# Tuning an antibody against a Rhizobium XRE-family regulator

The target was a transcriptional regulator from Rhizobium with an XRE-family helix-turn-helix domain. The site on it combined helical surfaces, carrying both acidic and basic side chains, with a short glycine and leucine loop.

Target sequence: MSISLSNLDKSNAQPIPPVNAAAVLRTARETIGYSVDDLAVTCGLLVAEIEEVESGEDTDSAKIKRIAAALQLPLTSLGLE

Starting antibody Fv: VH: QVQLQESGPGLVKPSETLSLTCTVSGFSLTNYYIHWVRQAPGKGLEWLGVINLKGSTSYNTPFTSRLTISVDTSKNQFSLKLSSVTAADTAVYYCARSNSDDDWHWGQGTLVTVSS VL: EIVLTQSPDFQSVTPKEKVTITCRASQSVLSFLHWYQQKPDQSPKLLIKHTSELMSGIPSRFSGSGSGTDFTLTINSLEAEDAATYYCQQDLAFPFTFGQGTKLEIK

Here is the predicted structure of the unmutated complex.
Amino acid sequence: MSISLSNLDKSNAQPIPPVNAAAVLRTARETIGYSVDDLAVTCGLLVAEIEEVESGEDTDSAKIKRIAAALQLPLTSLGLE
Amino acid sequence: QVQLQESGPGLVKPSETLSLTCTVSGFSLTNYYIHWVRQAPGKGLEWLGVINLKGSTSYNTPFTSRLTISVDTSKNQFSLKLSSVTAADTAVYYCARSNSDDDWHWGQGTLVTVSS
Amino acid sequence: EIVLTQSPDFQSVTPKEKVTITCRASQSVLSFLHWYQQKPDQSPKLLIKHTSELMSGIPSRFSGSGSGTDFTLTINSLEAEDAATYYCQQDLAFPFTFGQGTKLEIK
């Protein structure tokens, strides 16, 4: 039996409903009026990569975290923490 | 073992095109980016641009009209072409890889001198 | 473009002393600030990524701290082999940028 000592990683404290991170990120970007090109520059990702994350084709958590930071979204709203 | 090796002519005449190749080995190109960075003698580092294995690019603004970065995945090769060079383009040119977790690794660099 | 300004540009240091190099960003880079060491005729060597994450094989006398716009590289007990030029780098936003460098020499 493994015991986790990190309570900062609350992912196992309560089940979180599945989060559509792609939809949340796209909605946030559109709400603030950013184009995909604007977001790409701001978070240091390629335009094609932003499109792949927003479509759900790319689920790389490091790319999602960069986009969330640029959009000022807390990672908890994306189900990453 | 991760390896990046820059190659190309060390001397280029003014107004011509500087052309370099970066040959990579020891890692899968999936999930990695290749960057080109240069350093004029005695000066700091200047980021030129980046490419992924699908050929998508981003260039530093002053170079957008002169710079082309491309990839040939069948040869594990990345190319840099810089047109209309002047003495100001004399530098050591590096290729480097990174990924979204910022795992940076640099080649040894190759000096390119722009001179008549 | 995010400008990184290092301080000092140059420092002559006695072995075994503590060295502090600062990097200030013109706007927040969050934690996406990395430190490199470059010796003459060599490529840059990544020492620390993400502000404070020491890379494998780098001596523990190196450490990094800071956040947002103000960052520090510390060498706790300088050794002769640490004579080099040090650069900070941000890769939060395009274009990626470097500080102007800090050259350390041994007295």

Every statement about binding here was inferred from predicted structures, and neither structures nor outcomes were measured. Residues are numbered sequentially along each chain, without an antibody numbering scheme.

In the starting model, VH gathered around the target's Leu46, Glu49 and Glu52, while the third VL loop lay along the target from Val41 to Leu45. The chains met at the target's Arg66, which formed salt bridges with VH Asp102 and VL Asp91. Each round mutated the running best and was compared with it.

## The VH loop facing the target's Asp60 and Arg66

Round 1 changed VH serine 100 to arginine and VH aspartate 102 to threonine, and the pair was predicted to bind worse. Ser100 had hydrogen-bonded to the target's Asp60, and Asp102 had paired with the target's Arg66. The mutant could not be placed reliably, so its contacts were unknown. Adding a positive charge and removing a negative one near that arginine may have been unfavorable, but the mutations' effects could not be separated.

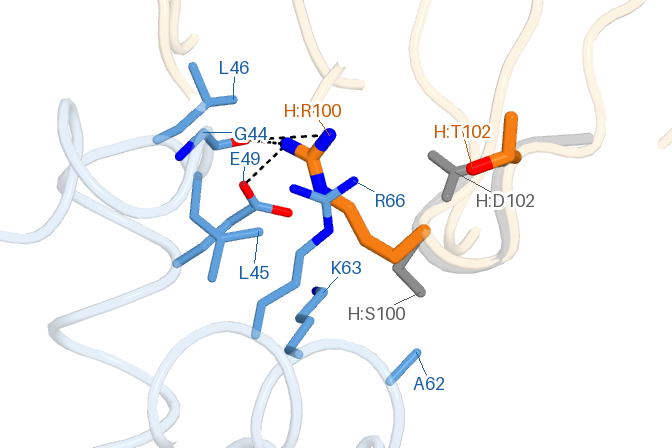
VH serine 100 to arginine and aspartate 102 to threonine, with old side chains in gray, new ones in orange, and target residues including Lys63 and Arg66 in blue. In every panel, a dashed line is a polar contact in that particular model; a bond that most other predictions lack is treated as absent in the text.

## Around the target's Gly44 and Leu46

In round 2, VL leucine 92 to methionine was predicted to bind worse. Leu92 had used its backbone to hydrogen-bond with the target's Gly44 backbone and with its Arg66. Met92 kept the glycine bond but lost the arginine bond, while VL Leu30 gained contact with the target's Ala69. The lost bond may have outweighed that gain, a reminder that replacing a side chain can disturb backbone contacts.

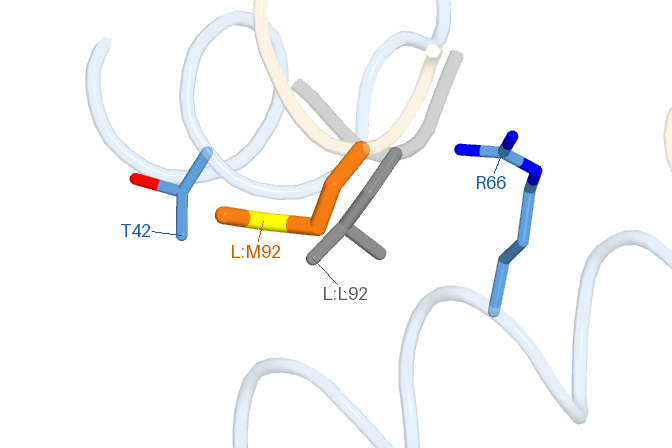
VL leucine 92 to methionine, with the target's Thr42 and Arg66.

Round 3 tried VL leucine 92 to valine, which was predicted to bind far worse. No dependable model of the complex emerged to show whether the backbone bonds to the target's Gly44 and Arg66 survived. Valine is shorter than leucine and branches closer to the backbone, but nothing tied that difference to the drop.

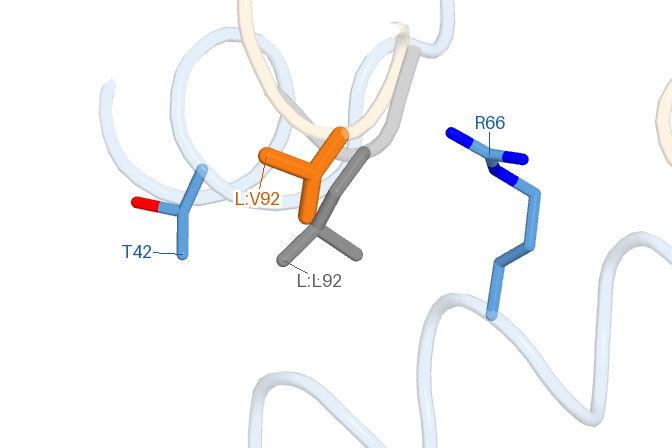
VL leucine 92 to valine, beside the target's Thr42 and Arg66.

With VH asparagine 52 to aspartate in round 4, the antibody was predicted to bind worse. Asn52 had rested against the target's Leu46. Aspartate has nearly the same shape but brings a negative charge, here in the neighborhood of the target's Glu49. The mutant's placement was uncertain, leaving the cause open.

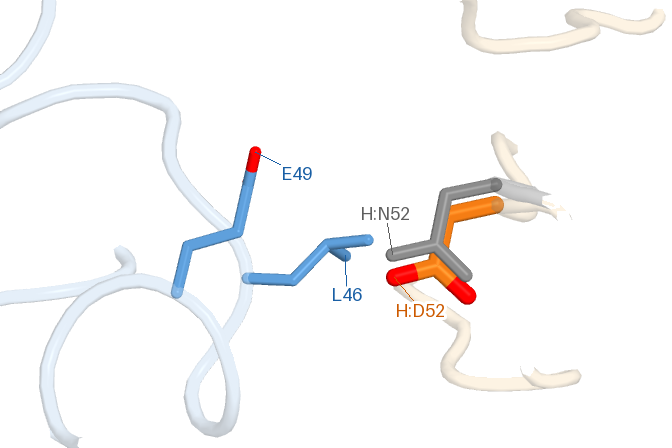
VH asparagine 52 to aspartate, with the target's Leu46 and Glu49.

Round 5 mutated VL leucine 92 to phenylalanine, and the result was predicted to bind worse. A rigid ring replaced an aliphatic side chain at a position that had held the target's Gly44 and Arg66 through its backbone. The model was too uncertain to show how the ring was accommodated.

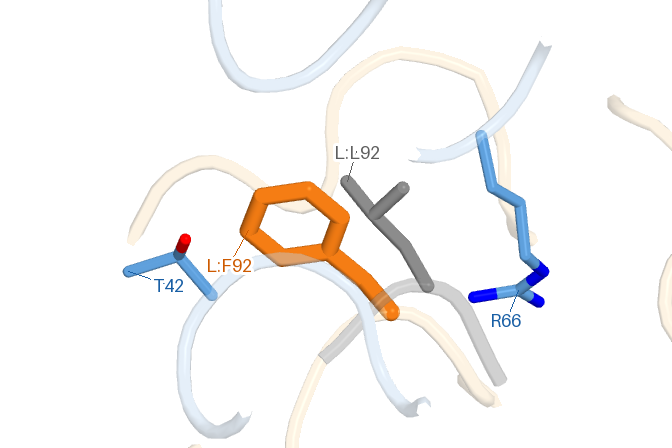
VL leucine 92 to phenylalanine, near the target's Thr42 and Arg66.

VL leucine 92 to tyrosine, in round 6, was predicted to bind far worse. Again there was no trustworthy arrangement to compare with leucine's backbone bonds. Together with phenylalanine, this suggested that aromatic rings suited the position poorly in the starting design, although size alone could not explain valine's result. The starting design remained the running best.

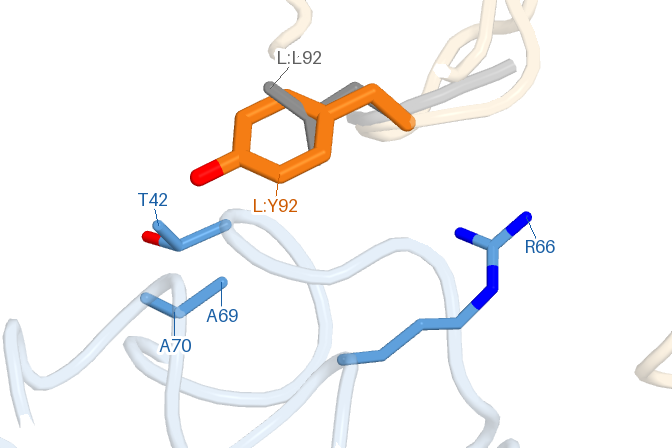
VL leucine 92 to tyrosine, with the target's Thr42, Arg66, Ala69 and Ala70.

## Against the target's Lys63, Glu49 and Arg66

Round 7 changed VH serine 100 to threonine, which was predicted to bind better. Serine's hydrogen bond to the target's Asp60 gave way to packing against the target's Lys63. Threonine adds a methyl group, and lysine offers a long hydrocarbon stem beneath its charge, so this contact may have been worth more than a hydrogen bond for which water competes. Thr100 was carried forward.

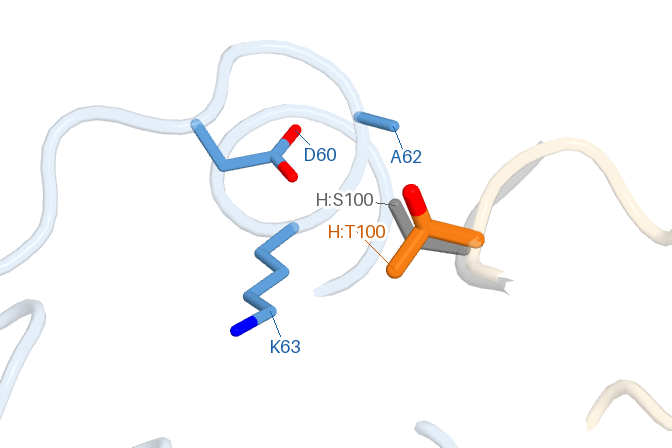
VH serine 100 to threonine, with the target's Asp60, Ala62 and Lys63.

In round 8, VH tyrosine 33 to leucine was predicted to bind far worse. Tyr33 had lain against the target's Leu46 and Glu49 and hydrogen-bonded to the glutamate. Leu33 only grazed them, and VH Ser56 also lost its contact with that target leucine. The shorter side chain, with no polar tip, apparently could not replace tyrosine's reach or chemistry.

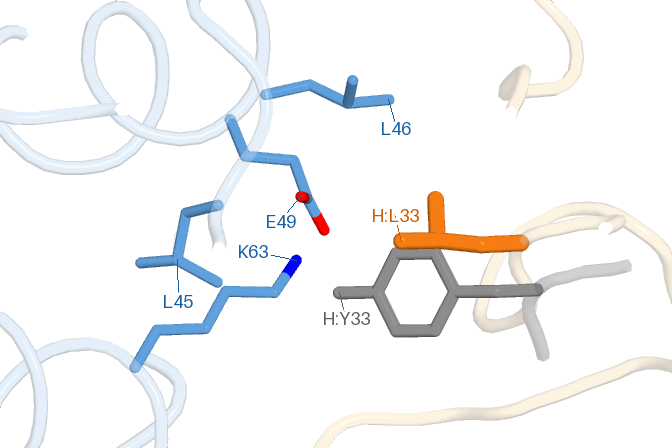
VH tyrosine 33 to leucine, among the target's Leu45, Leu46, Glu49 and Lys63.

Mutating VL phenylalanine 32 to tyrosine in round 9 gave a design predicted to bind better. Both rings sat against the target's Arg66, so the contacts did not explain the gain. Aromatic faces generally pair well with arginine, and the added hydroxyl may have suited the polar surroundings. VL Tyr32 joined VH Thr100 in the running best.

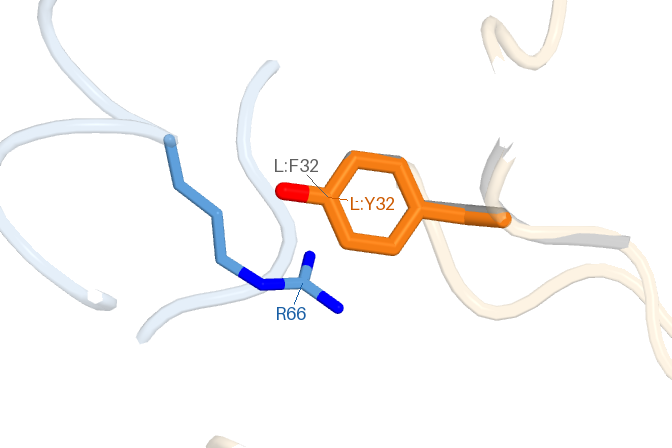
VL phenylalanine 32 to tyrosine, with the target's Arg66.

Round 10 tested VH tyrosine 33 to histidine, and it was predicted to bind worse. His33 preserved the contact with the target's Leu46 and the hydrogen bond to its Glu49, but no longer packed against the glutamate. Elsewhere, VH Thr100 gained contact with the target's Ala62. The smaller polar ring seemed to do part of tyrosine's job, consistent with a milder loss than leucine caused.

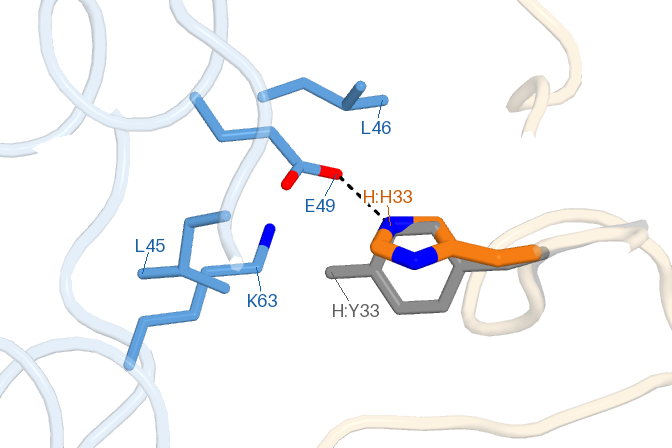
VH tyrosine 33 to histidine, with the target's Leu45, Leu46, Glu49 and Lys63.

## The third VL loop and the VH side of the site

Round 11 combined VH threonine 100 to proline with VL alanine 93 to methionine, a design predicted to bind worse. Pro100 kept the contact with the target's Lys63, reached its Ala62 and made a backbone hydrogen bond to its Arg66. Met93 touched the target's Thr42, as alanine had. However, VL Leu92 lost its own backbone bond to the arginine. That echoed round 2 and may have offset the gains, though neither mutation could be singled out.

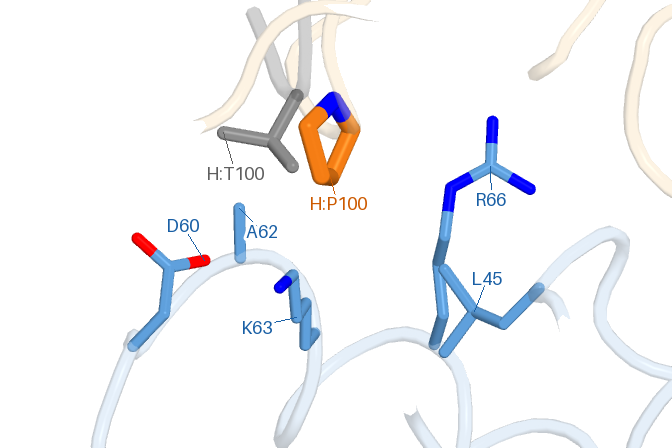
VH threonine 100 to proline, with target residues including Ala62, Lys63 and Arg66.

In round 12, VL phenylalanine 96 to asparagine was predicted to bind worse. The ring had covered the target's Gly44, whereas Asn96 found no lasting contact, and VL Ala93 lost touch with the target's Thr42. Glycine leaves its backbone open to a broad, flat partner, a role that the small, polar asparagine probably could not fill.

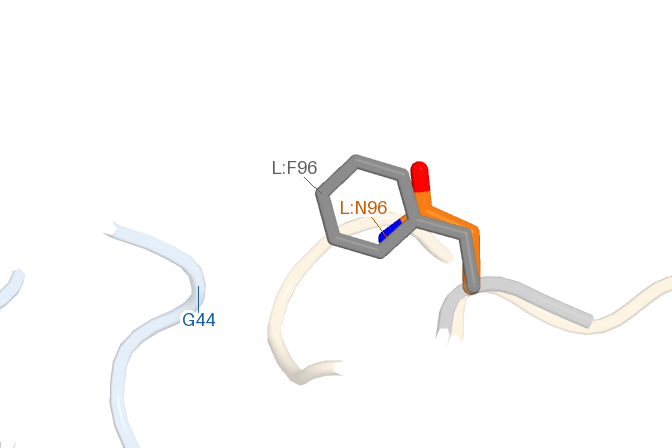
VL phenylalanine 96 to asparagine, with the target's Gly44.

Round 13 paired VH asparagine 52 to aspartate with VL leucine 92 to methionine, and together they were predicted to bind better. Asp52 rested on the target's Leu46 as asparagine had, and Met92 retained leucine's backbone bonds to the target's Gly44 and Arg66. These unchanged contacts left the improvement unexplained.

Each mutation had fared worse alone in the starting design, where methionine had cost the arginine bond. Now they had each other, as well as VH Thr100 and VL Tyr32, and any part of that context could have mattered. Both were carried forward.

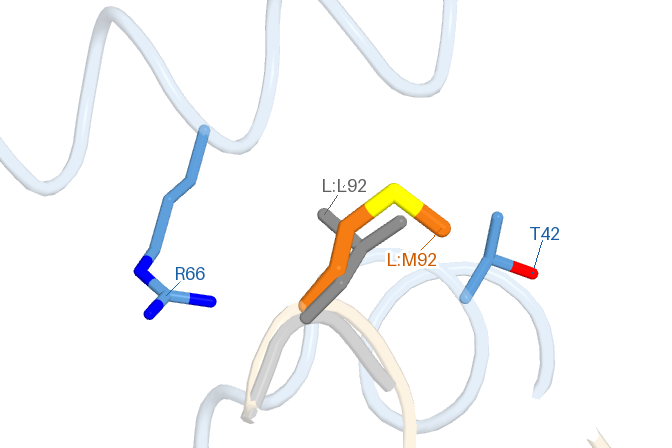
VL leucine 92 to methionine, alongside the target's Thr42 and Arg66.

For round 14, VH tyrosine 33 to tryptophan came with VH threonine 57 to leucine, and the antibody was predicted to bind far worse. Trp33 kept the packing and hydrogen bond with the target's Glu49 but traded the target's Leu46 for Leu45. VH position 57 only brushed the target's Leu46 before and after. VL Phe94 gained contacts with the target's Ala40 and Leu46, while VH Asp52 ended up close to the target's Glu49. The larger ring may have shifted the interface and brought those negative charges together, but it was not tested alone.

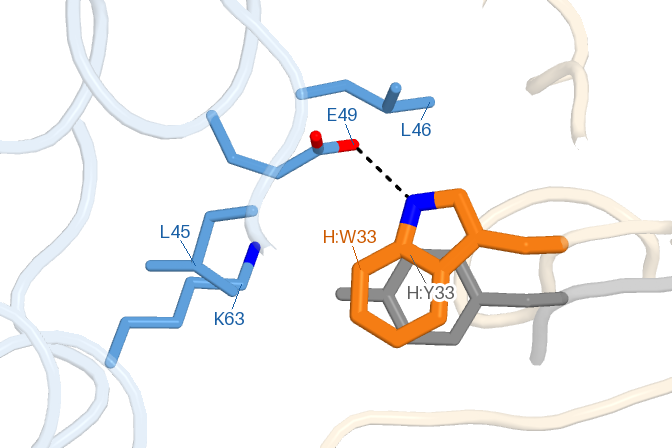
VH tyrosine 33 to tryptophan, with the target's Leu45, Leu46, Glu49 and Lys63.

Round 15 changed VL methionine 92 to valine, which was predicted to bind about as well. Val92 preserved the backbone bonds to the target's Gly44 and Arg66. Its contrast with round 3 suggested that the intervening mutations had made this position more tolerant. The running best kept methionine.

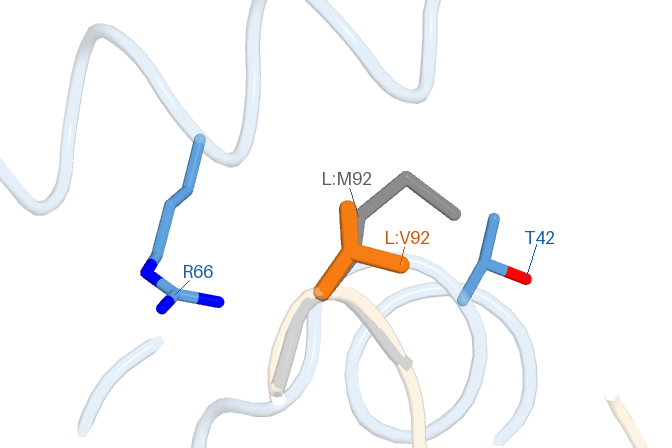
VL methionine 92 to valine, with the target's Thr42 and Arg66.

## The whole interface

The best design overall came from round 13 and carried VH Asp52, VH Thr100, VL Tyr32 and VL Met92. It was predicted to bind far better than the start, with a confidently modelled interface.

Final antibody Fv: VH: QVQLQESGPGLVKPSETLSLTCTVSGFSLTNYYIHWVRQAPGKGLEWLGVIDLKGSTSYNTPFTSRLTISVDTSKNQFSLKLSSVTAADTAVYYCARSNTDDDWHWGQGTLVTVSS VL: EIVLTQSPDFQSVTPKEKVTITCRASQSVLSYLHWYQQKPDQSPKLLIKHTSELMSGIPSRFSGSGSGTDFTLTINSLEAEDAATYYCQQDMAFPFTFGQGTKLEIK

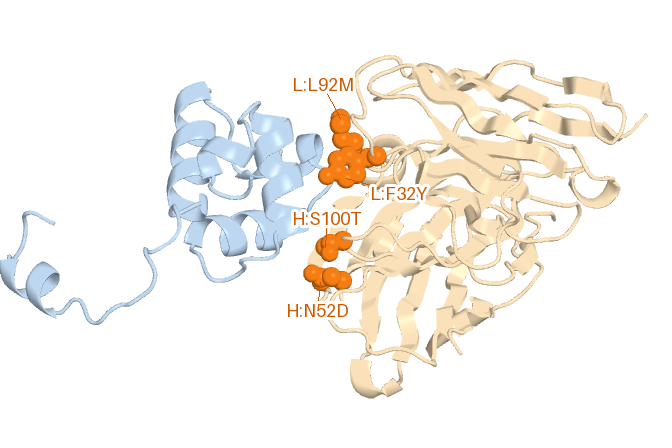
The final complex, with the target in pale blue, the antibody in pale orange, and side chains that differ from the start as orange spheres.

On VH, the predictions favored tyrosine at 33, spanning the target's Leu46 and Glu49, and threonine at 100, against the target's Lys63. Around the target's Arg66, they favored VL Tyr32 alongside the acidic VH Asp102 and VL Asp91. The target's Gly44 was best served by a ring at VL 96 and a backbone at VL 92 that could also bond to the arginine. VL Phe94 on the target's Val41, Gly44 and Leu45, and VH Lys54 paired with its Glu52, also remained in the interface, although neither they nor VL Asp91 were varied.

The predictions discouraged replacing VH Tyr33, putting a small polar residue at VL 96, losing the VL 92 backbone bond to the target's Arg66 and, at least in the starting design, placing aromatics at VL 92. More tentatively, they argued against making the third VH loop more positive or crowding an acid against the target's Glu49. VH Asp52 and VL Met92 were favored as a pair in a design that already held VH Thr100 and VL Tyr32, but not singly in the starting antibody.